The site on this target, a DinB family protein from Flavobacteriales, poses a problem of mixed chemistry. Aromatic and aliphatic side chains lie among positively charged lysines, across a helical stretch and nearby loops. A binder has to cover the greasy surface while leaving charges and backbone groups with either water or a polar partner.

Target sequence: MPLLQQIEFLEKVIPSANKINLSVSDKRVDWHIDHSLKVIIYTSKALIASNPEDYKWKFNKWRFIIFIKGSFPRGKAKAPKRVTPKEIITTTEIQEQLAEAKELVINLKNLPKKSNFEHPIFGMLKRDKSITFIGMHTQHHINIINDILKV

The starting binder is a nanobody of 125 residues: QVQLQESGGGLVQPGGSLRLSCAASGLTDSIVLMGWFRQAPGKEREFVAMISRKSGSTDYADSVKGRFTISRDNGKNTVYLQMDSLKPEDTAVYYCAADTGKEPPYSGNNEFDSWGQGTQVTVSS

In silico complex, binder last:
């Protein structure tokens, strides 16, 4: 699913923001929406601010394994604080992040190919790998939201 | 438990070719990834190439792209490293490695689980 369509899906499920299903996740739908948007925004801003000449390829086992699989395992990590939702998540905050995420993602492909983002597990990712990372991460949470809502 | 045995090392002139083999034995069904690393005297061990057991997808260090090819024989749990256009800078002990992928991806551990004893490759006129 293209990244803009994923953001539009997150927008469409806002009416279900308070739904939870503890057999699927210990987080409500609004947590997954907010977390996904924070990752999209943070990674997009890192790419925009990066210096393409700083990119250096390094061996990374987990980058190879996960990007070949094309999906993240569930329940294996805690979100870093920079992308962790606050205890109270307002609809206004979600709407502001939706607007920002949409504006940031439409121009990512126009960045230099060696624009880069440092991932704590996967290391330095170039533009296209970072876009793939955002897509995989957002899809992971969309799948959790769908399972919470049983759709 | 996985054991790895390398073979095919030797002395070769610049521009020459060698083919390394690595046979895996033991609990080989758990292997998800195999690869090659190398260590020159006085240097740290460095990544050369890797291959996914199931998909056959490969990746290479930039220094060997276009010259080295990793491949596999799934029927024998063997991986190969075809080394063409060899340079003196390729001189090293080459190690086969295998990984089961069972550690969580968020552990940050990039080390492979199992290692061979190494085979010497020397590129010299």
């Amino acid at each position: 699913m293209p990244l803009l369509q994923q953001i539009e899906f997150l927008e469409k499920v806002i009416p279900s923001a308070n739904k939870i299903n503890l057999s699927v996740s210990d987080k409500r739908v609004d947590w997954h929406i907010d977390h996904s948007l924070k990752v999209i925004i943070y990674t997009s801003k890192a790419l925009i601010a990066s210096n393409p000449e700083d990119y250096k390829w390094k061996f990374n086992k987990w980058r190879f394994i996960i990007f070949i699989k094309g999906s993240f395992p569930r329940g294996k990590a805690k979100a870093p604080k920079r992308v962790t939702p606050k205890e109270i998540i307002t609809t206004t905050e979600i709407q502001e992040q939706l607007a920002e995420a949409k504006e940031l993602v439409i121009n990512l492909k126009n960045l230099p190919k060696k624009s880069n983002f440092e991932h704590p597990i996967f290391g330095m990712l170039k533009r296209d790998k970072s876009i793939t990372f955002i897509g995989m991460h957002t899809q992971h949470h969309i799948n959790i939201i769908n399972d919470i809502l049983k759709v | 438990q996985v054991q790895l045995q390398e073979s095919g090392g030797g002395l070769v002139q610049p521009g020459g070719s060698l083919r390394l083999s690595c046979a895996a034995s033991g609990l080989t069904d758990s292997i998800v990834l195999m690869g090659w690393f190398r260590q020159a005297p006085g240097k740290e061990r460095e990544f050369v190439a890797m291959i996914s057991r199931k998909s056959g997808s490969t990746d290479y260090a930039d220094s060997v792209k276009g010259r080295f090819t990793i491949s596999r024989d799934n029927g024998k749990n063997t991986v190969y490293l075809q080394m063409d256009s060899l340079k003196p800078e390729d001189t090293a002990v080459y190690y086969c490695a295998a990984d089961t992928g069972k550690e969580p991806p968020y552990s940050g551990n990039n080390e492979f689980d199992s290692w061979g004893q190494g085979t010497q490759v020397t590129v010299s006129s």

Residues are numbered sequentially along each chain, not by an antibody scheme. All structures and outcomes here are computed predictions, untested by experiment. Each mutant is built on the running best and compared with it, beginning with the starting nanobody.

## Mutant 1: N110W

N110W, in CDR3, ranks lower. The binder's Asn110 lies against target Phe59, Asn60 and Lys61 and hydrogen-bonds to the Lys61 backbone. Tryptophan trades all this for contact with target Trp62, and the neighbouring binder residue, Asn109, loses its backbone bond to Lys61. Added aromatic surface seems a poor substitute for a close polar fit.

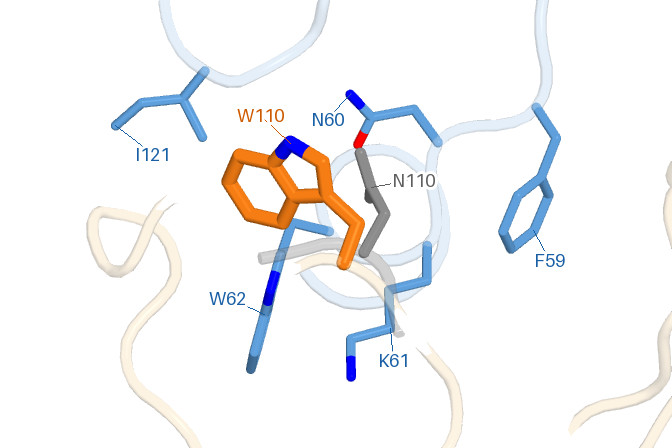
N110W beside target Phe59, Asn60, Lys61 and Trp62, with the old side chain gray, the new one orange and target residues blue. The close-ups each come from a single predicted structure, whose polar contacts are dashed; some don't hold up in repeat predictions, and the text doesn't count them.

## Mutant 2: L33Y and N110S

Together, L33Y in CDR1 and N110S in CDR3 are predicted to diminish binding. Tyrosine keeps leucine's contacts with target Phe64 and Ile65 but loses Lys61. Serine, shorter than asparagine, only grazes the target and makes no bond to the Lys61 backbone, and the binder's Asn109 loses its bond there too. Either substitution could be responsible.

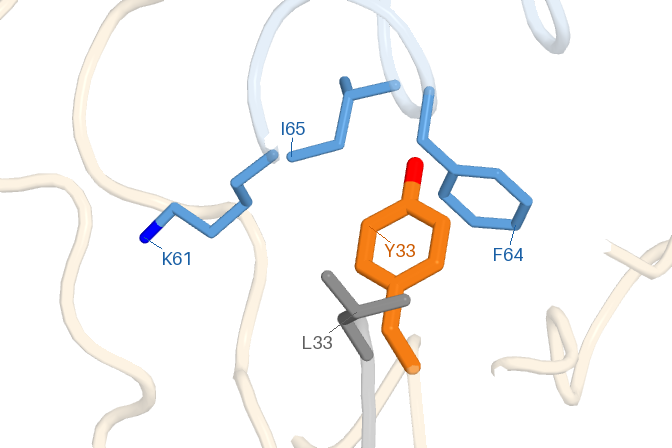
L33Y with target Lys61, Phe64 and Ile65.

## Mutant 3: F112H

With F112H in CDR3, predicted affinity is far lower. The binder's Phe112 rests against target Phe59 and Lys61, whereas the mutant cannot be placed on the target with any confidence. There are no new contacts to interpret, but histidine's smaller, more polar ring plausibly suits this hydrophobic spot poorly.

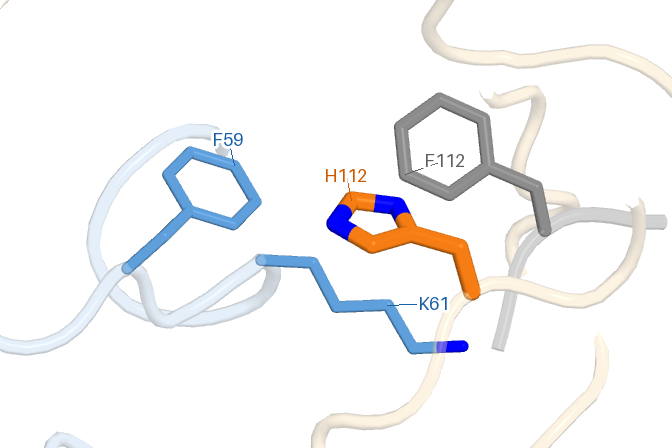
F112H with target Phe59 and Lys61.

## Mutant 4: S57T

S57T, in CDR2, ranks about the same. Serine touches target Ile68, and threonine, with its extra methyl group, also reaches Phe64. An additional contact does not always bring an advantage, and the starting nanobody remains the running best.

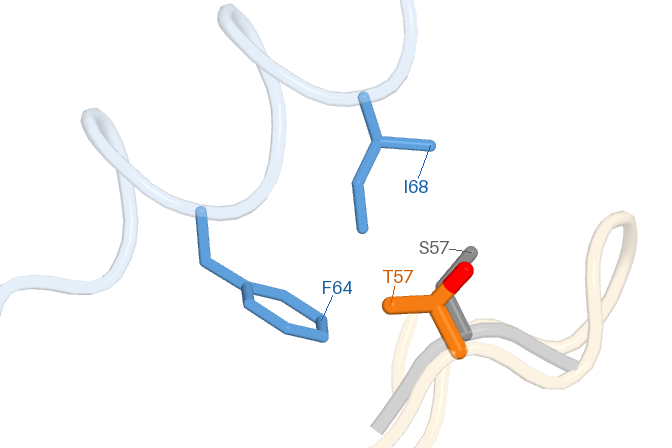
S57T with target Phe64 and Ile68.

## Mutant 5: P104E

The CDR3 substitution P104E is predicted to boost binding, and it is carried forward. Proline only brushes target Trp62, and glutamate only brushes Trp62 and Lys76. Nearby, the binder's Asn110 gains a hydrogen bond to the Trp62 backbone while Asn109 loses its bond to Lys61.

These contacts do not clearly explain the gain. Removing proline may free the loop, or a negative charge may suit the lysine-rich surroundings, although no salt bridge forms.

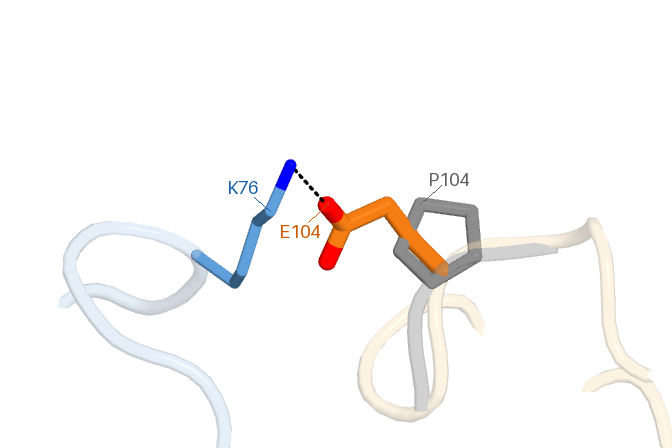
P104E with target Lys76.

## Mutant 6: M50F

M50F, in CDR2, ranks far lower. Methionine spans target Phe59 and Phe64, but phenylalanine keeps only Phe59. The binder's Leu33 also loses target Lys61, and its Asn110 loses Asn60. A flexible chain can probably settle between the two target rings in a way that a rigid ring cannot.

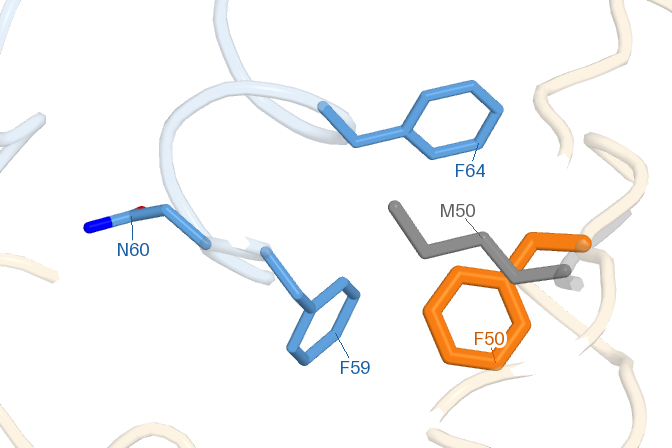
M50F with target Phe59, Asn60 and Phe64.

## Mutant 7: S52R

Predicted affinity falls sharply with S52R in CDR2. Serine touches target Phe64, and arginine extends to Ile68 as well, so contacts alone do not account for the drop. A likely cost is placing a long, positively charged side chain against hydrophobic residues on a surface already rich in lysine.

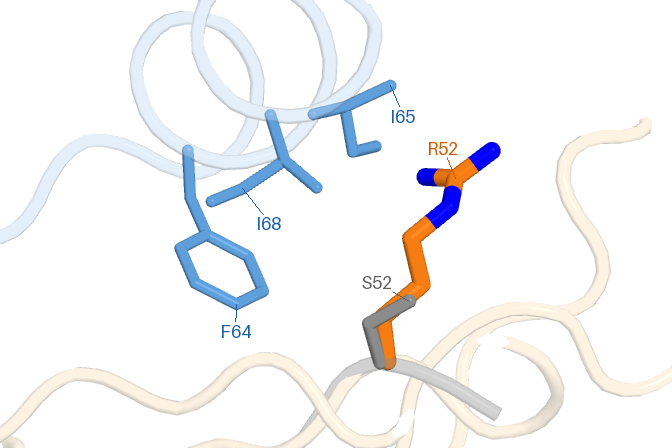
S52R with target Phe64, Ile65 and Ile68.

## Mutant 8: E103N and F112L

The CDR3 pair E103N and F112L ranks lower. Position 103 stays at the fringe of the interface, near target Trp62, but loses its charge. Leucine at 112 keeps target Phe59 and gives up Lys61. The binder's Leu33 also loses Lys61, and Asn110 its bond to the Trp62 backbone. The result fits a preference for phenylalanine at 112, though the two effects cannot be separated.

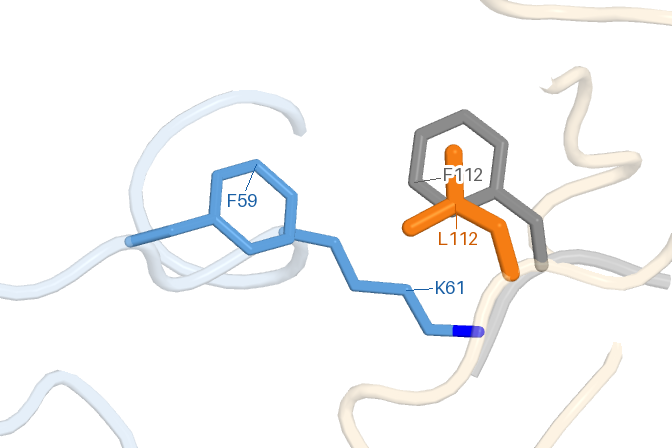
F112L with target Phe59 and Lys61.

## Mutant 9: Y106F

Y106F, in CDR3, leaves predicted affinity essentially unchanged and is not kept. Without the hydroxyl, the ring still meets target Ala77 and Ile121 but no longer Lys76. The hydroxyl appears to contribute little at this stage.

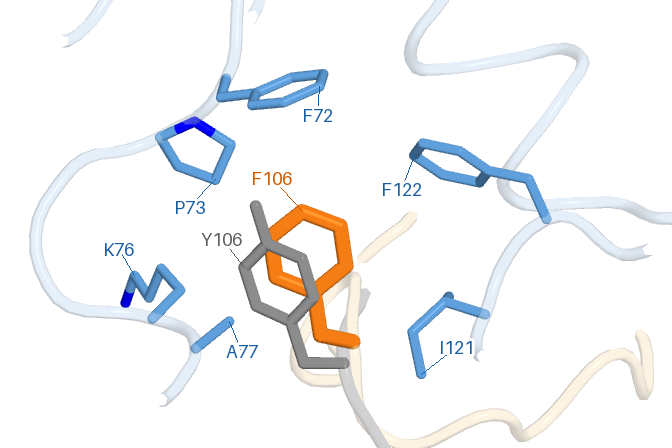
Y106F with target Lys76, Ala77 and Ile121.

## Mutant 10: N110P

N110P is predicted to diminish binding greatly. Asparagine bonds to the backbone of target Lys61 and Trp62, whereas proline retains only a main-chain bond with Lys61. The binder's Tyr106 gains target Ile66, Pro73 and Phe122, but its Leu33, Ser52 and Pro105 each lose contact with part of the helix. Like tryptophan and serine, proline apparently cannot reproduce the fit of asparagine's amide.

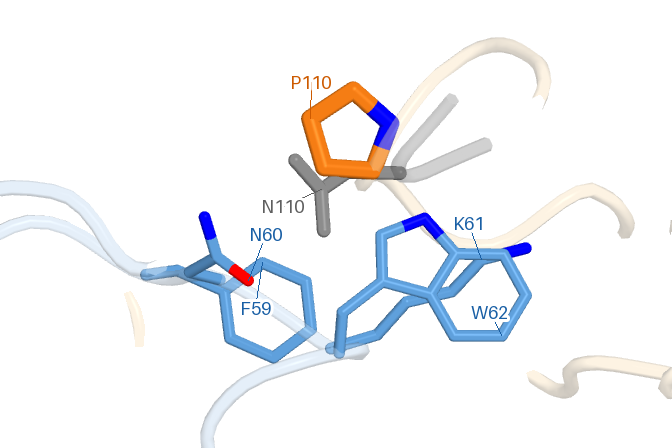
N110P with target Phe59, Asn60, Lys61 and Trp62.

## Mutant 11: P105V

P105V, in CDR3, ranks level with the running best and is set aside. Valine keeps proline's contact with target Trp62 and exchanges Pro73 for Phe122, while the binder's Tyr106 loses Ile121. One small hydrophobic side chain seems to serve about as well as the other.

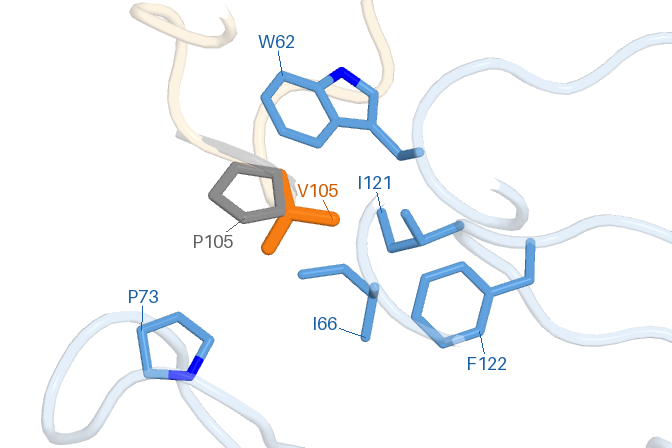
P105V with target Trp62, Pro73 and Phe122.

## Mutant 12: G108W

With G108W in CDR3, predicted affinity is higher, and this mutant becomes the running best. Glycine scarcely reaches target Ile121. Tryptophan lies against Trp62, Ile66, Pro73, Lys76 and Ile121 and hydrogen-bonds to the Lys76 backbone. Its indole, a broad nonpolar face with an NH donor, appears well matched to this pocket.

The loop also adjusts. The binder's Glu103 gains target Trp62 and Pro73 and a salt bridge with Lys69, while Pro105 gives up Trp62 and Tyr106 gives up Ile121.

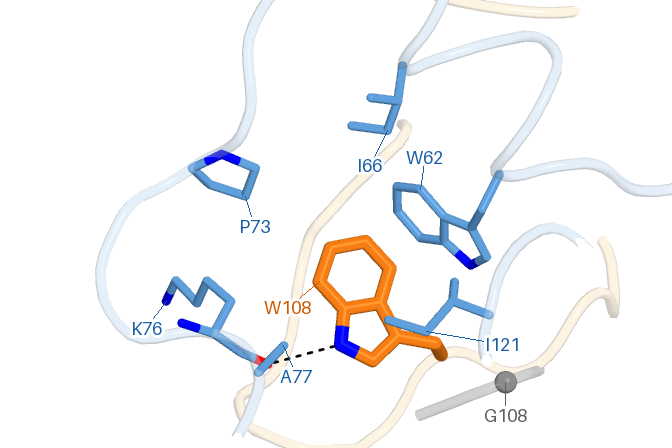
G108W with target Trp62, Ile66, Pro73, Lys76 and Ile121.

## Mutant 13: W108V

W108V ranks lower. Valine only skims target Pro120 and Ile121, so tryptophan's broad contact and hydrogen bond disappear, as does the salt bridge from the binder's Glu103 to target Lys69. Together with the glycine result, this suggests that a small side chain cannot fill the pocket, even when it is hydrophobic.

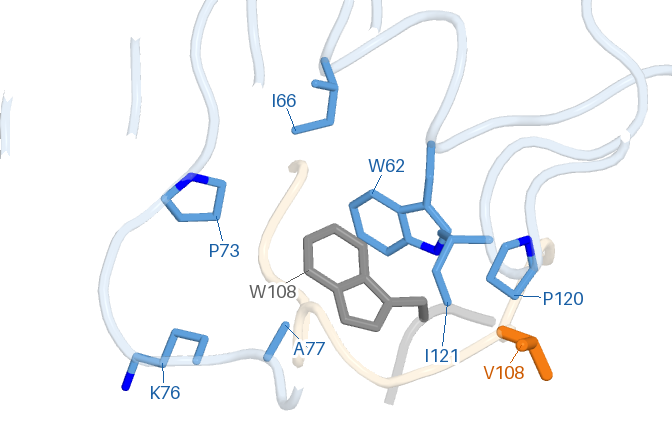
W108V with target Trp62, Pro73, Lys76, Pro120 and Ile121.

## Mutant 14: E104D and P105I

Combining E104D and P105I in CDR3 makes no appreciable difference to predicted affinity, and neither is kept. Aspartate preserves the charge and the marginal contact with target Lys76, and isoleucine rests against Lys76 as proline does. The binder's Glu103 loses its salt bridge and Tyr106 its hold on Lys76, while Asn110 gains target Phe59. This part of the loop seems to tolerate some rearrangement.

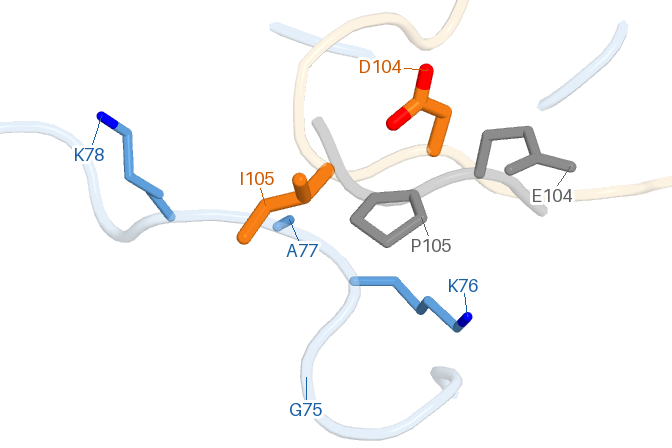
P105I and E104D with target Gly75, Lys76, Ala77 and Lys78.

## Mutant 15: L33I and S52H

L33I in CDR1 and S52H in CDR2 together rank higher, and both are carried forward. Isoleucine keeps leucine's contacts with target Lys61, Phe64 and Ile65, while histidine adds Ile68 to serine's Phe64. The binder's Val32 now meets Ile65. Its Asn110 gains Phe59 but loses side-chain packing with Lys61 and the bond to Trp62.

Histidine reaches the same residues as arginine does, but it is compact and mostly uncharged, which may suit the helix better. Neither substitution is tested alone, so the credit belongs to the pair.

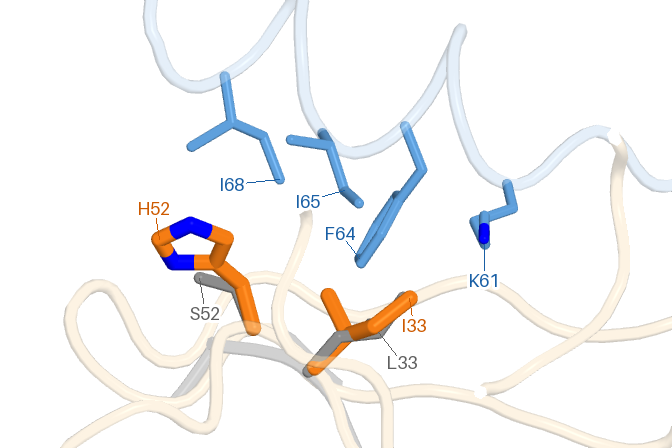
L33I and S52H with target Lys61, Phe64, Ile65 and Ile68.

## Mutant 16: V32W and I51V

Predicted affinity is lower with V32W in CDR1 and I51V in CDR2. Tryptophan adds target Trp62 to valine's Ile65, while position 51 remains barely within reach of Phe64. The binder's Glu103 loses Trp62, Pro73 and its salt bridge with Lys69, and Pro105 takes over the first two. The new ring may crowd CDR3, but an effect of I51V cannot be excluded.

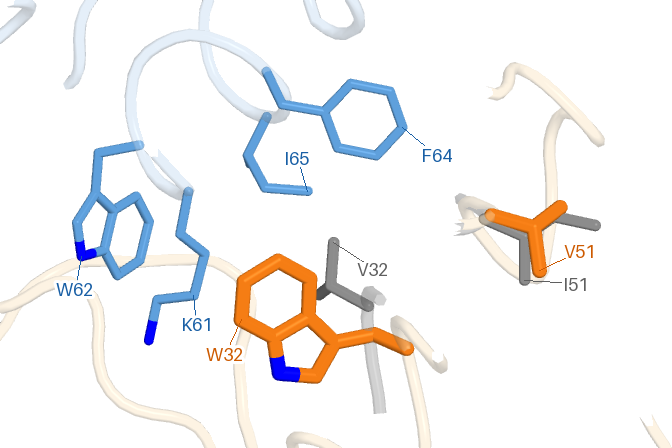
V32W and I51V with target Lys61, Trp62, Phe64 and Ile65.

## Mutant 17: T58Y

T58Y, in CDR2, ranks much the same and is not adopted. Both side chains make only glancing contact with target Phe64, though the binder's Asn110 regains packing with Lys61. The larger ring presumably adds little because it hardly faces the target.

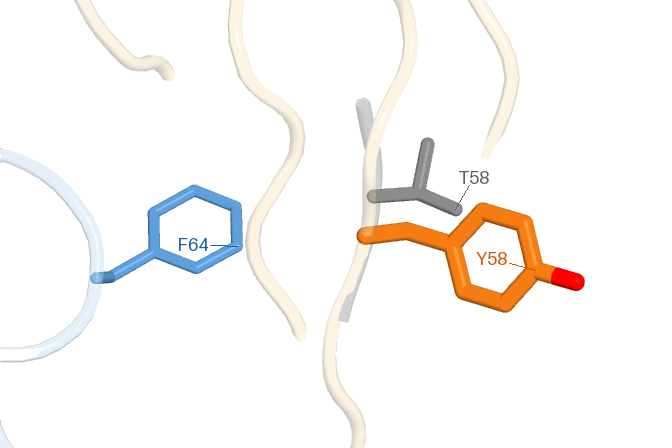
T58Y with target Phe64.

## Mutant 18: H52W

H52W is predicted to diminish binding. Tryptophan extends histidine's contacts with target Phe64 and Ile68 to Ile65 and Lys69. The binder's Asn110 regains Lys61 packing and its Trp62 bond but loses Phe59, Val32 loses Ile65, and Glu103 loses a backbone bond to Lys76. As with arginine, a large side chain here may cost more than its extra reach earns.

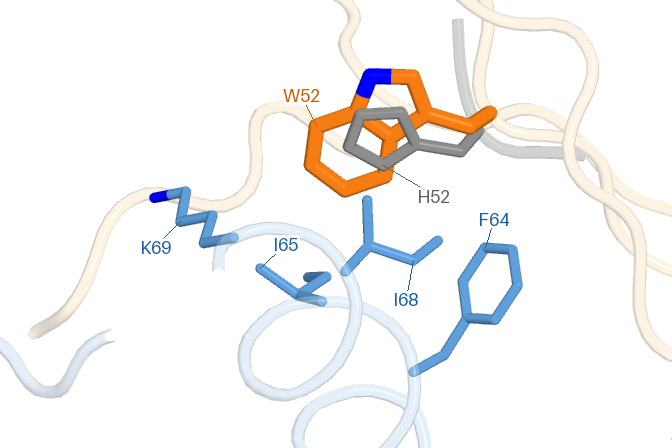
H52W with target Phe64, Ile65, Ile68 and Lys69.

## The resulting design

The overall best is mutant 15, which carries L33I, S52H, P104E and G108W. It ranks far higher than the starting nanobody, and its interface is predicted with confidence.

Final sequence: QVQLQESGGGLVQPGGSLRLSCAASGLTDSIVIMGWFRQAPGKEREFVAMIHRKSGSTDYADSVKGRFTISRDNGKNTVYLQMDSLKPEDTAVYYCAADTGKEEPYSWNNEFDSWGQGTQVTVSS

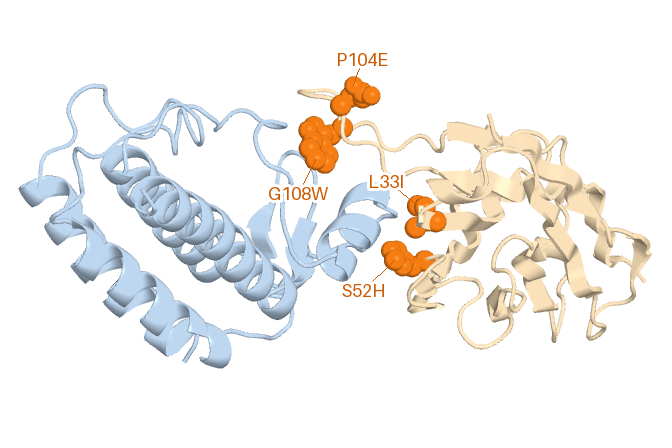
The final complex, with the target pale blue, the binder pale orange and side chains that differ from the start shown as orange spheres.

## What this target wants from a binder

The predictions favor hydrophobic cover matched to the available space. Around target Trp57 and Phe59, that cover comes from the binder's framework Phe37 and Phe47, a flexible Met50 and an aromatic Phe112. Along target Phe64, Ile65 and Ile68, they favor moderate size, with aliphatic residues at binder positions 32 and 33 and histidine at 52, which is supported only in combination with Ile33. The pocket between target Trp62, Pro73, Lys76 and Ile121 is best served by tryptophan at binder position 108.

The favored polar groups are asparagine at 110, bonding to the target's Lys61 backbone, and acidic residues near the lysines. The binder's Asp99 pairs with Lys61 and its Glu103 with Lys69, while an acid at 104 is preferred over proline despite little direct contact. Binder positions 57, 58, 105 and 106 tolerate the changes tried without gaining from them.

The predictions argue against replacing the binder's Asn110 or Phe112, shrinking Trp108, putting a rigid ring at 50, or placing arginine or tryptophan at 52. Extra bulk is favored where it fills open space, and reaching more target residues is not enough by itself.